Client: The target is the BIG2 domain-containing protein from Corynebacterium.

Target sequence: MKRFGALLLTTLTLTLPTACTNESEVDFEAPVYVTVDSLDGAKVTITKHQPLVVPVGENLDADAWTEGSVDNETVAAFEPGPSFHAVGVGTTSAQLTNPDTGEVYTFTLVAK

Starting binder: MSIEEQLKMDKRMAKQMRSIDVLRYFYIYFRRQVEAGNPKYKEAYKEAAEIFLEVLLKRLEEQ

A model of the two together, with the target as the first chain:
Amino acid sequence: MKRFGALLLTTLTLTLPTACTNESEVDFEAPVYVTVDSLDGAKVTITKHQPLVVPVGENLDADAWTEGSVDNETVAAFEPGPSFHAVGVGTTSAQLTNPDTGEVYTFTLVAK
Amino acid sequence: MSIEEQLKMDKRMAKQMRSIDVLRYFYIYFRRQVEAGNPKYKEAYKEAAEIFLEVLLKRLEEQ
């Protein structure tokens, strides 16, 4: 009995995947990175598997980046890190406040 | 963006992320590597997982 399966306790699930399964068609998915220098006025496309990640520093520096918002929360959501992930399909304005300067970056999220 | 370009971006950006988020992306990429059926993407996810793990290990060595 495998204790090391990923999502399922069995190796392949209850059915056998074949060459016609959807597993071979999964694209490589990675976050969309936008630095603060490029964030204001940006239009960023996100998906369920590809959030917007704004790299602002490790640990203590990044922990201060807690002020993010999204105008339409049915489309996207903010998380500390800071990052913004898709909730549904649509377009919304979003904001992130720089805790060091007080500057507010306003940008557009297009969730697919 | 090509897989190679994306992995270079991951390597650069992971250094600018919280350690907890670096660990989270290691885990995400590790799971995707296990789940991927396409060998090209399986290998790419393995490399991505290793990029994030290397950042964590280096930070621990510098403690």

Consultant: Every structure and binding outcome here is a prediction, with no experiment behind it.

Client: The first candidate changes the binder's second helix: arginine 24 to methionine, tyrosine 29 to valine and glutamate 35 to glutamine. How does it fare?

Consultant: It ranks worse than the start, which remains the running best. Binder Arg24 originally forms a salt bridge with target Glu79, a pairing that uncharged methionine cannot make. Binder Tyr29 only grazes target Glu29, Ala30 and Pro31, and binder Glu35 has no lasting contact. The lost charge is a plausible cause, but the candidate cannot be placed reliably, and the mutations come together.

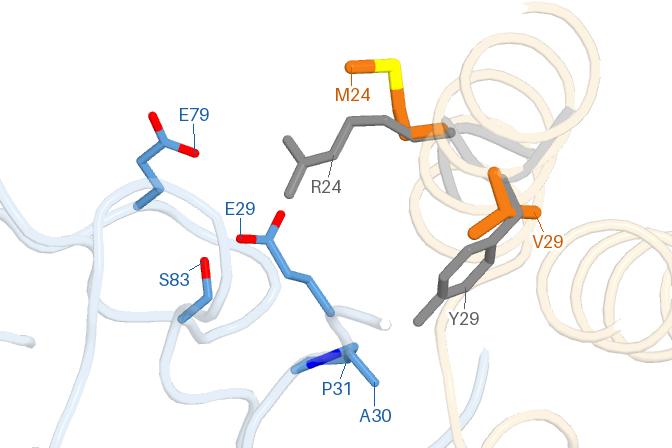
Tyrosine 29 to valine and arginine 24 to methionine, overlaid on the earlier pose, with old side chains gray, new ones orange and target residues, including Pro31 and Glu79, blue. In every panel, a dashed line is a polar contact in that particular model; the text follows the consensus of the predictions, so the two can differ.

Client: What about tyrosine 25 to methionine, in the same helix?

Consultant: Predicted affinity decreases. Binder Tyr25 rests against target Pro31 and Val53, and no dependable binding arrangement emerges with methionine. A flexible chain may fit this nonpolar patch less well than the ring does in the starting design.

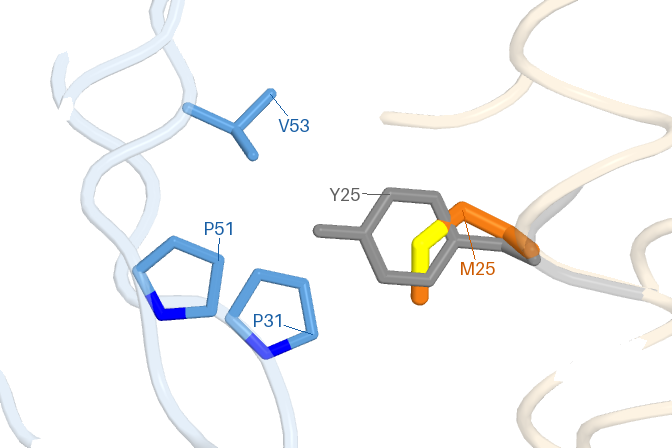
Tyrosine 25 to methionine, overlaid on the earlier pose near target Pro31, Pro51 and Val53.

Client: Next come aspartate 10 to phenylalanine and methionine 13 to leucine in the first helix, with glutamine 16 to arginine in the following loop.

Consultant: That candidate ranks far worse. In the running best, binder Asp10 hydrogen bonds to target Tyr33, binder Met13 lies against target Tyr33 and Pro55, and binder Gln16 pairs its backbone with target Val56 and Gly57. Phenylalanine cannot replace aspartate's hydrogen bond, but with no trustworthy pose, the blame cannot be divided.

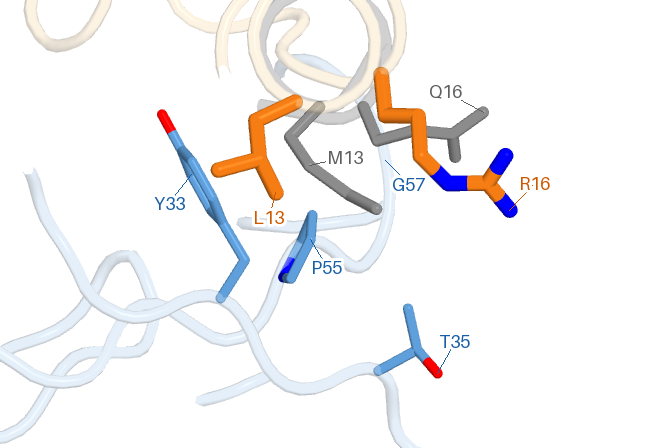
Glutamine 16 to arginine and methionine 13 to leucine, overlaid on the earlier pose near target Tyr33, Pro55 and Gly57.

Client: And leucine 7 to lysine, in the first helix?

Consultant: It ranks worse. Binder Leu7 touches the ring of target Phe28, while the lysine version has no clear placement. A charged group is probably a poor neighbor for that hydrophobic surface.

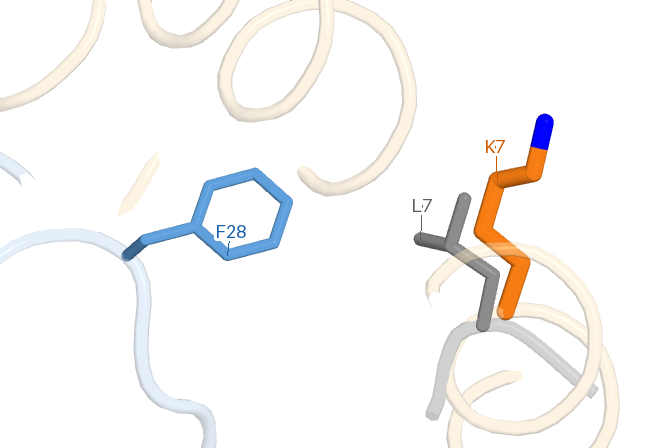
Leucine 7 to lysine beside target Phe28.

Client: What does tyrosine 41 to leucine do in the third helix?

Consultant: It decreases predicted affinity. Binder Tyr41 lies along target Val26, Asp27 and Phe28. Where leucine would sit is uncertain, but it may lack the reach and flat face needed to cover that loop.

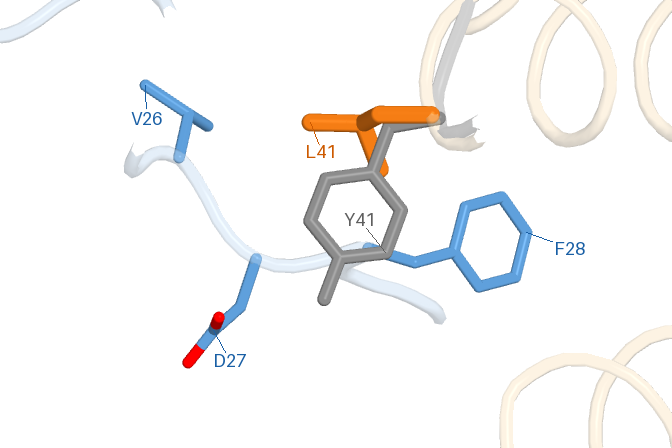
Tyrosine 41 to leucine, overlaid on the earlier pose near target Val26, Asp27 and Phe28.

Client: Suppose aspartate 10 to phenylalanine and glutamine 16 to arginine come with arginine 32 to glutamine, in the second helix.

Consultant: The combination ranks worse. Binder Arg32 hydrogen bonds to the backbone of target Glu29 and His49, which shorter glutamine might not reach, and phenylalanine again cannot keep the hydrogen bond to target Tyr33. Either could matter, though no convincing complex is available to tell.

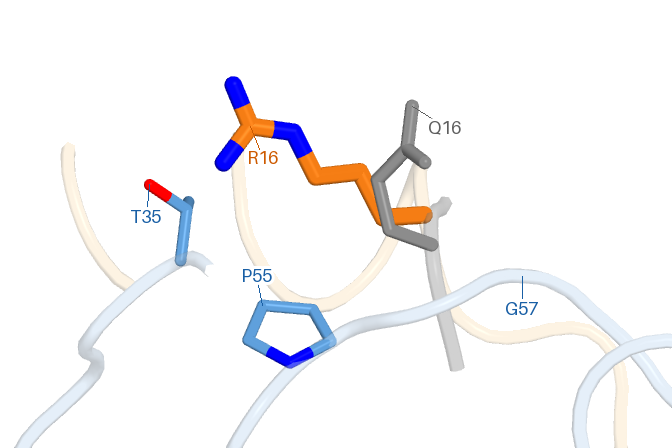
Glutamine 16 to arginine, overlaid on the earlier pose near target Thr35, Pro55 and Gly57.

Client: How about methionine 13 to phenylalanine alone?

Consultant: Predicted affinity increases, and this becomes the running best. Binder Phe13 keeps methionine's contacts with target Tyr33 and Pro55 and also reaches Thr35. Aromatic rings often pack well against tyrosine and proline, which may explain the gain. Elsewhere, binder Arg18 picks up target Asp63, while binder Tyr41 loses contact with target Phe28 and binder Tyr45 loses its hydrogen bond to target Glu29.

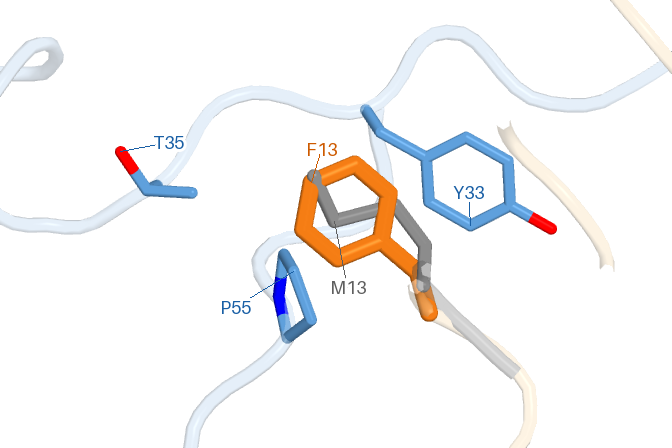
Methionine 13 to phenylalanine among target Tyr33, Thr35 and Pro55.

Client: With Phe13 carried forward, what follows from arginine 32 to proline?

Consultant: A large decrease in predicted affinity. In the running best, binder Arg32 holds target Glu29 through a salt bridge and a hydrogen bond to its backbone. Proline can supply neither and tends to disrupt helices, so the damage may extend to the binder's shape. The predictions settle on no reliable pose.

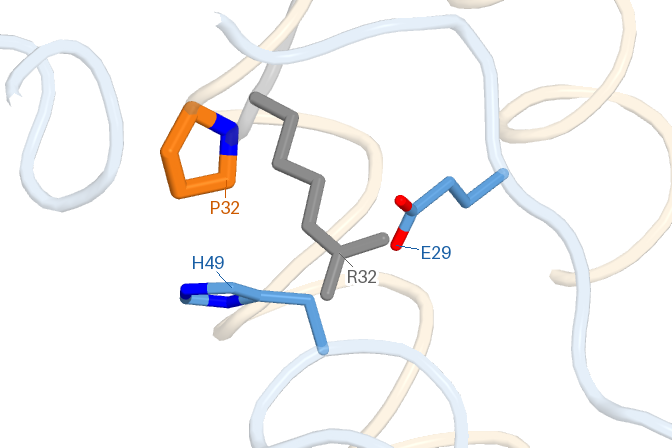
Arginine 32 to proline near target Glu29 and His49.

Client: Another candidate combines glutamine 16 to isoleucine with tyrosine 41 to leucine and tyrosine 45 to phenylalanine, both in the third helix.

Consultant: It ranks far worse. The binder sits differently, with its residue 16 leaving target Pro55, Val56 and Gly57 for Ala62 and Gly81. The binder's two tyrosines cover target Glu25, Val26 and Phe28 between them, whereas neither replacement keeps a consistent contact. The rearrangement cannot be traced to one mutation.

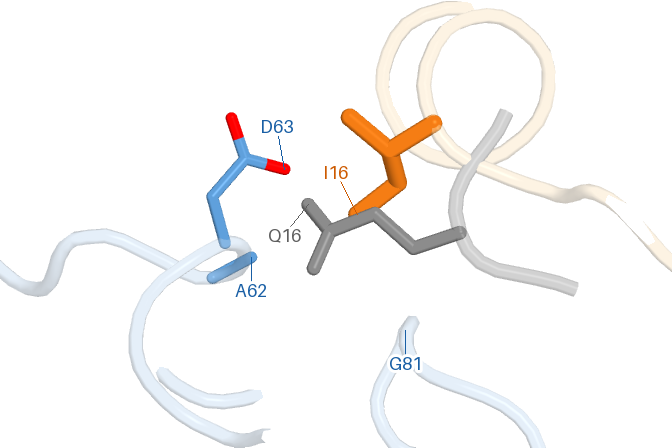
Glutamine 16 to isoleucine near target Ala62, Asp63 and Gly81, with the old binder overlaid on the new pose.

Client: What happens with aspartate 21 to asparagine, early in the second helix?

Consultant: Predicted affinity decreases sharply. Binder Asp21 only brushes target Pro80 and Gly81, and Asn21 makes no stable contact in what is now a different pose. Such faint contacts do not explain so large a loss.

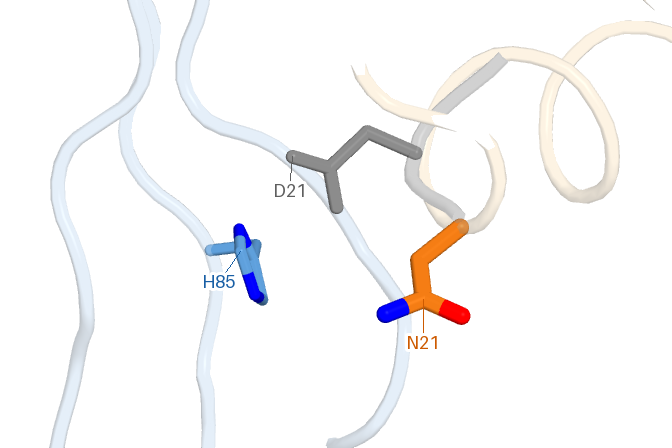
Aspartate 21 to asparagine with target His85, the old binder overlaid on the new pose.

Client: And aspartate 21 to histidine?

Consultant: This one ranks worse. Binder His21 does settle against target Gly81, but the pose shifts and binder Arg18 loses its hydrogen bond to the backbone of target Pro80. The new contact may not repay that disturbance.

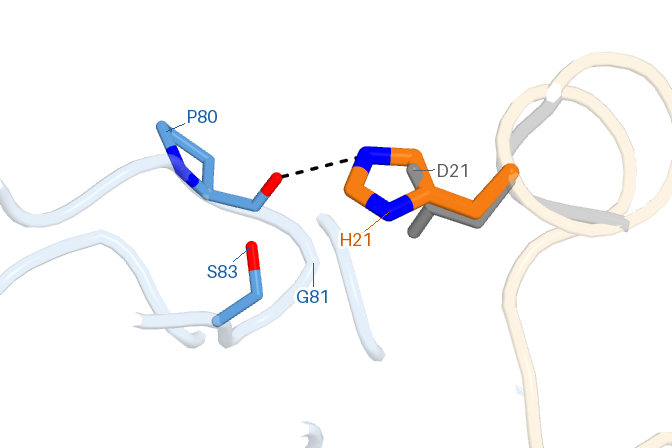
Aspartate 21 to histidine near target Pro80, Gly81 and Ser83, with the old binder overlaid on the new pose.

Client: Now take aspartate 21 to isoleucine, tyrosine 25 to leucine and isoleucine 28 to phenylalanine, all along the second helix.

Consultant: It ranks far better and becomes the running best. Binder Ile21 nestles against target Val53, Glu79, Gly81 and Ser83, and binder Leu25 keeps the contact with target Pro31. Binder Phe28 reaches target Glu29, Ala30, Pro31 and Pro51, where isoleucine had no regular partner. As the pose shifts, binder Arg18 trades its hydrogen bond to target Pro80 for a backbone pairing with Gly81, and binder Arg32 loses its bond to the backbone of target Glu29.

These positions share one helix face, so a broader hydrophobic surface is a likely explanation, though no single mutation can take the credit.

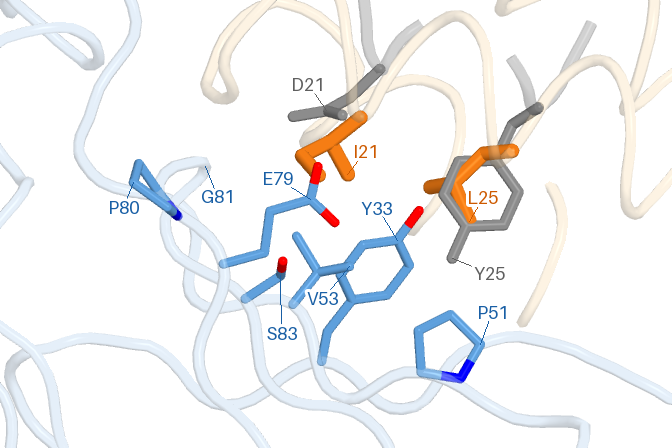
Aspartate 21 to isoleucine and tyrosine 25 to leucine near target Val53, Glu79, Gly81 and Ser83.

Client: Keeping those three and Phe13, how does tyrosine 41 to valine compare?

Consultant: It ranks far worse. Binder Tyr41 leans on target Asp27 and Phe28, but valine scarcely reaches the latter, and binder Arg32 stops packing against target Glu29. As with leucine here, a smaller aliphatic side chain seems unable to span the gap.

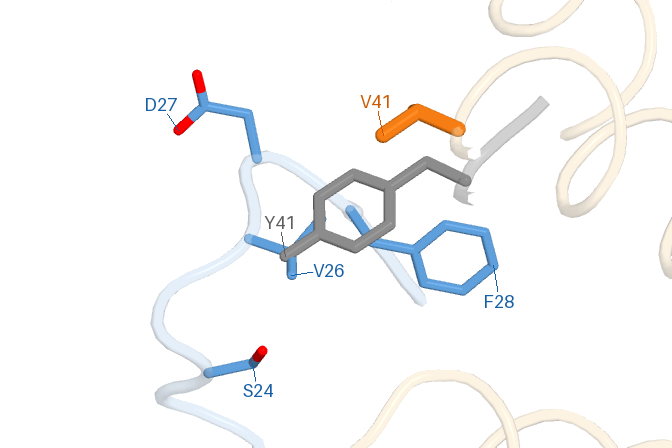
Tyrosine 41 to valine near target Val26, Asp27 and Phe28.

Client: What about isoleucine 3 to tyrosine in the first helix, plus tyrosine 45 to alanine and phenylalanine 52 to tryptophan in the third?

Consultant: Predicted affinity decreases greatly. Binder residues 3 and 45 still touch target Phe28, and binder Trp52 meets target Tyr33 more fully than phenylalanine does. However, alanine lacks tyrosine's hydrogen bond to the backbone of target Glu29, and binder Gln16 loses its backbone pairing with target Val56. Extra packing, including some by binder Met17, apparently fails to compensate, although the mutations' separate effects are unknown.

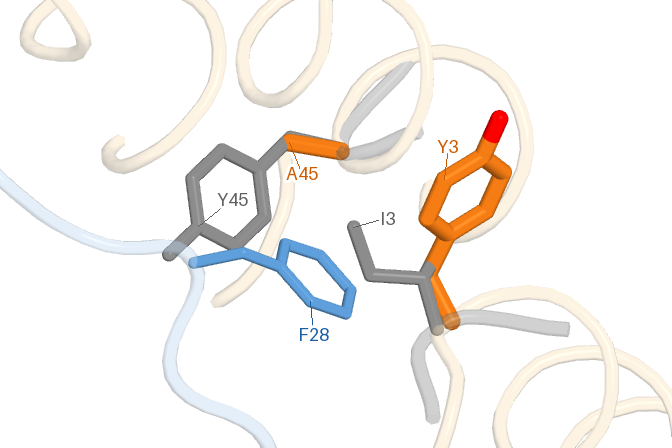
Tyrosine 45 to alanine and isoleucine 3 to tyrosine around target Phe28, with the old binder overlaid on the new pose.

Client: How does glutamine 16 to valine do by itself?

Consultant: It ranks worse. Binder Gln16 runs along target Pro55, Gly57 and Glu58 and hydrogen bonds to the backbone of Val56 and Gly57. Valine merely skims target Gly57, and binder Arg18 loses its pairing with target Gly81. A short, branched side chain may both forfeit polar contact and alter the loop's shape.

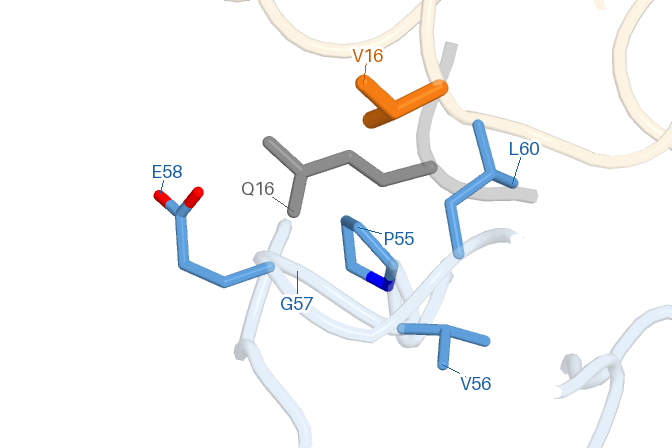
Glutamine 16 to valine beside target Pro55, Val56, Gly57 and Glu58.

Client: Consider arginine 18 to lysine in that loop, with phenylalanine 28 to isoleucine and arginine 32 to glutamine.

Consultant: Together they rank far worse. Binder Lys18 preserves arginine's contacts, including the salt bridge to target Asp63. In a shifted pose, binder Ile28 touches target His49 and Pro51 but gives up Glu29, Ala30 and Pro31, while binder Gln32 offers target Glu29 a hydrogen bond in place of a salt bridge. That suggests the latter two mutations cost more, without isolating either.

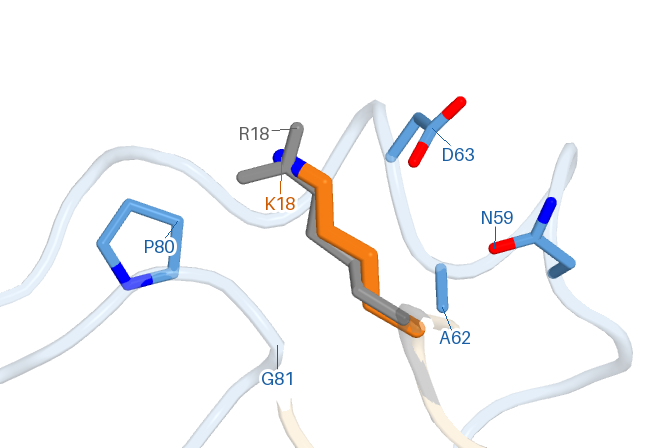
Arginine 18 to lysine near target Ala62, Asp63, Pro80 and Gly81.

Client: And phenylalanine 13 to valine?

Consultant: Predicted affinity decreases steeply. Binder Val13 still meets target Tyr33 and Pro55 but misses Thr35. Binder Gln16 also loses its backbone bond to target Val56, and binder Ile21 and Arg32 lose packing against target Ser83 and Glu29, respectively. The larger ring may help seat the whole interface.

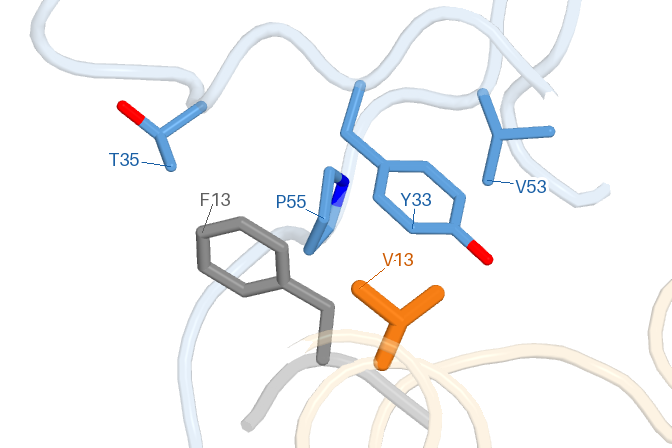
Phenylalanine 13 to valine among target Tyr33, Thr35, Val53 and Pro55.

Client: Which design is best overall?

Consultant: The one carrying methionine 13 to phenylalanine, aspartate 21 to isoleucine, tyrosine 25 to leucine and isoleucine 28 to phenylalanine. It ranks far better than the start, and its interface is predicted with confidence.

Final binder: MSIEEQLKMDKRFAKQMRSIIVLRLFYFYFRRQVEAGNPKYKEAYKEAAEIFLEVLLKRLEEQ

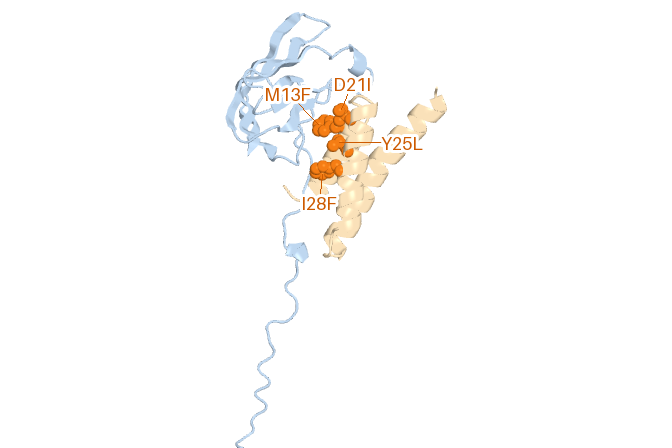
The whole final complex, with the target pale blue, the binder pale orange and side chains that differ from the start as orange spheres.

Client: So what does this target want from a binder?

Consultant: The predictions favor broad hydrophobic packing supported by polar contacts. At binder position 13, they prefer an aromatic ring spanning target Tyr33, Thr35 and Pro55. On the second helix, they favor binder Ile21, Leu25 and Phe28 as a set, covering the surface around target Val53, Pro31 and Pro51. Near target Phe28, they prefer tyrosine to smaller aliphatic residues at binder position 41 and, in the starting design, leucine to lysine at position 7.

The favored design also keeps binder Gln16 bonded to the backbone of target Val56 and Gly57, and binder Arg18, Arg24 and Arg32 paired with target Asp63, Glu79 and Glu29, respectively. Binder Asp10 and Tyr45 add hydrogen bonds to target Tyr33 and Glu29. Apart from Gln16, support for these polar roles comes mostly from combined mutations and is less certain.

On the binder, the predictions argue against valine at 13, 16 or 41, proline in the helix at 32, and lone changes to methionine at 25 or to asparagine or histidine at 21. They favor added nonpolar coverage that leaves the loop's backbone pairing and the surrounding salt bridges in place.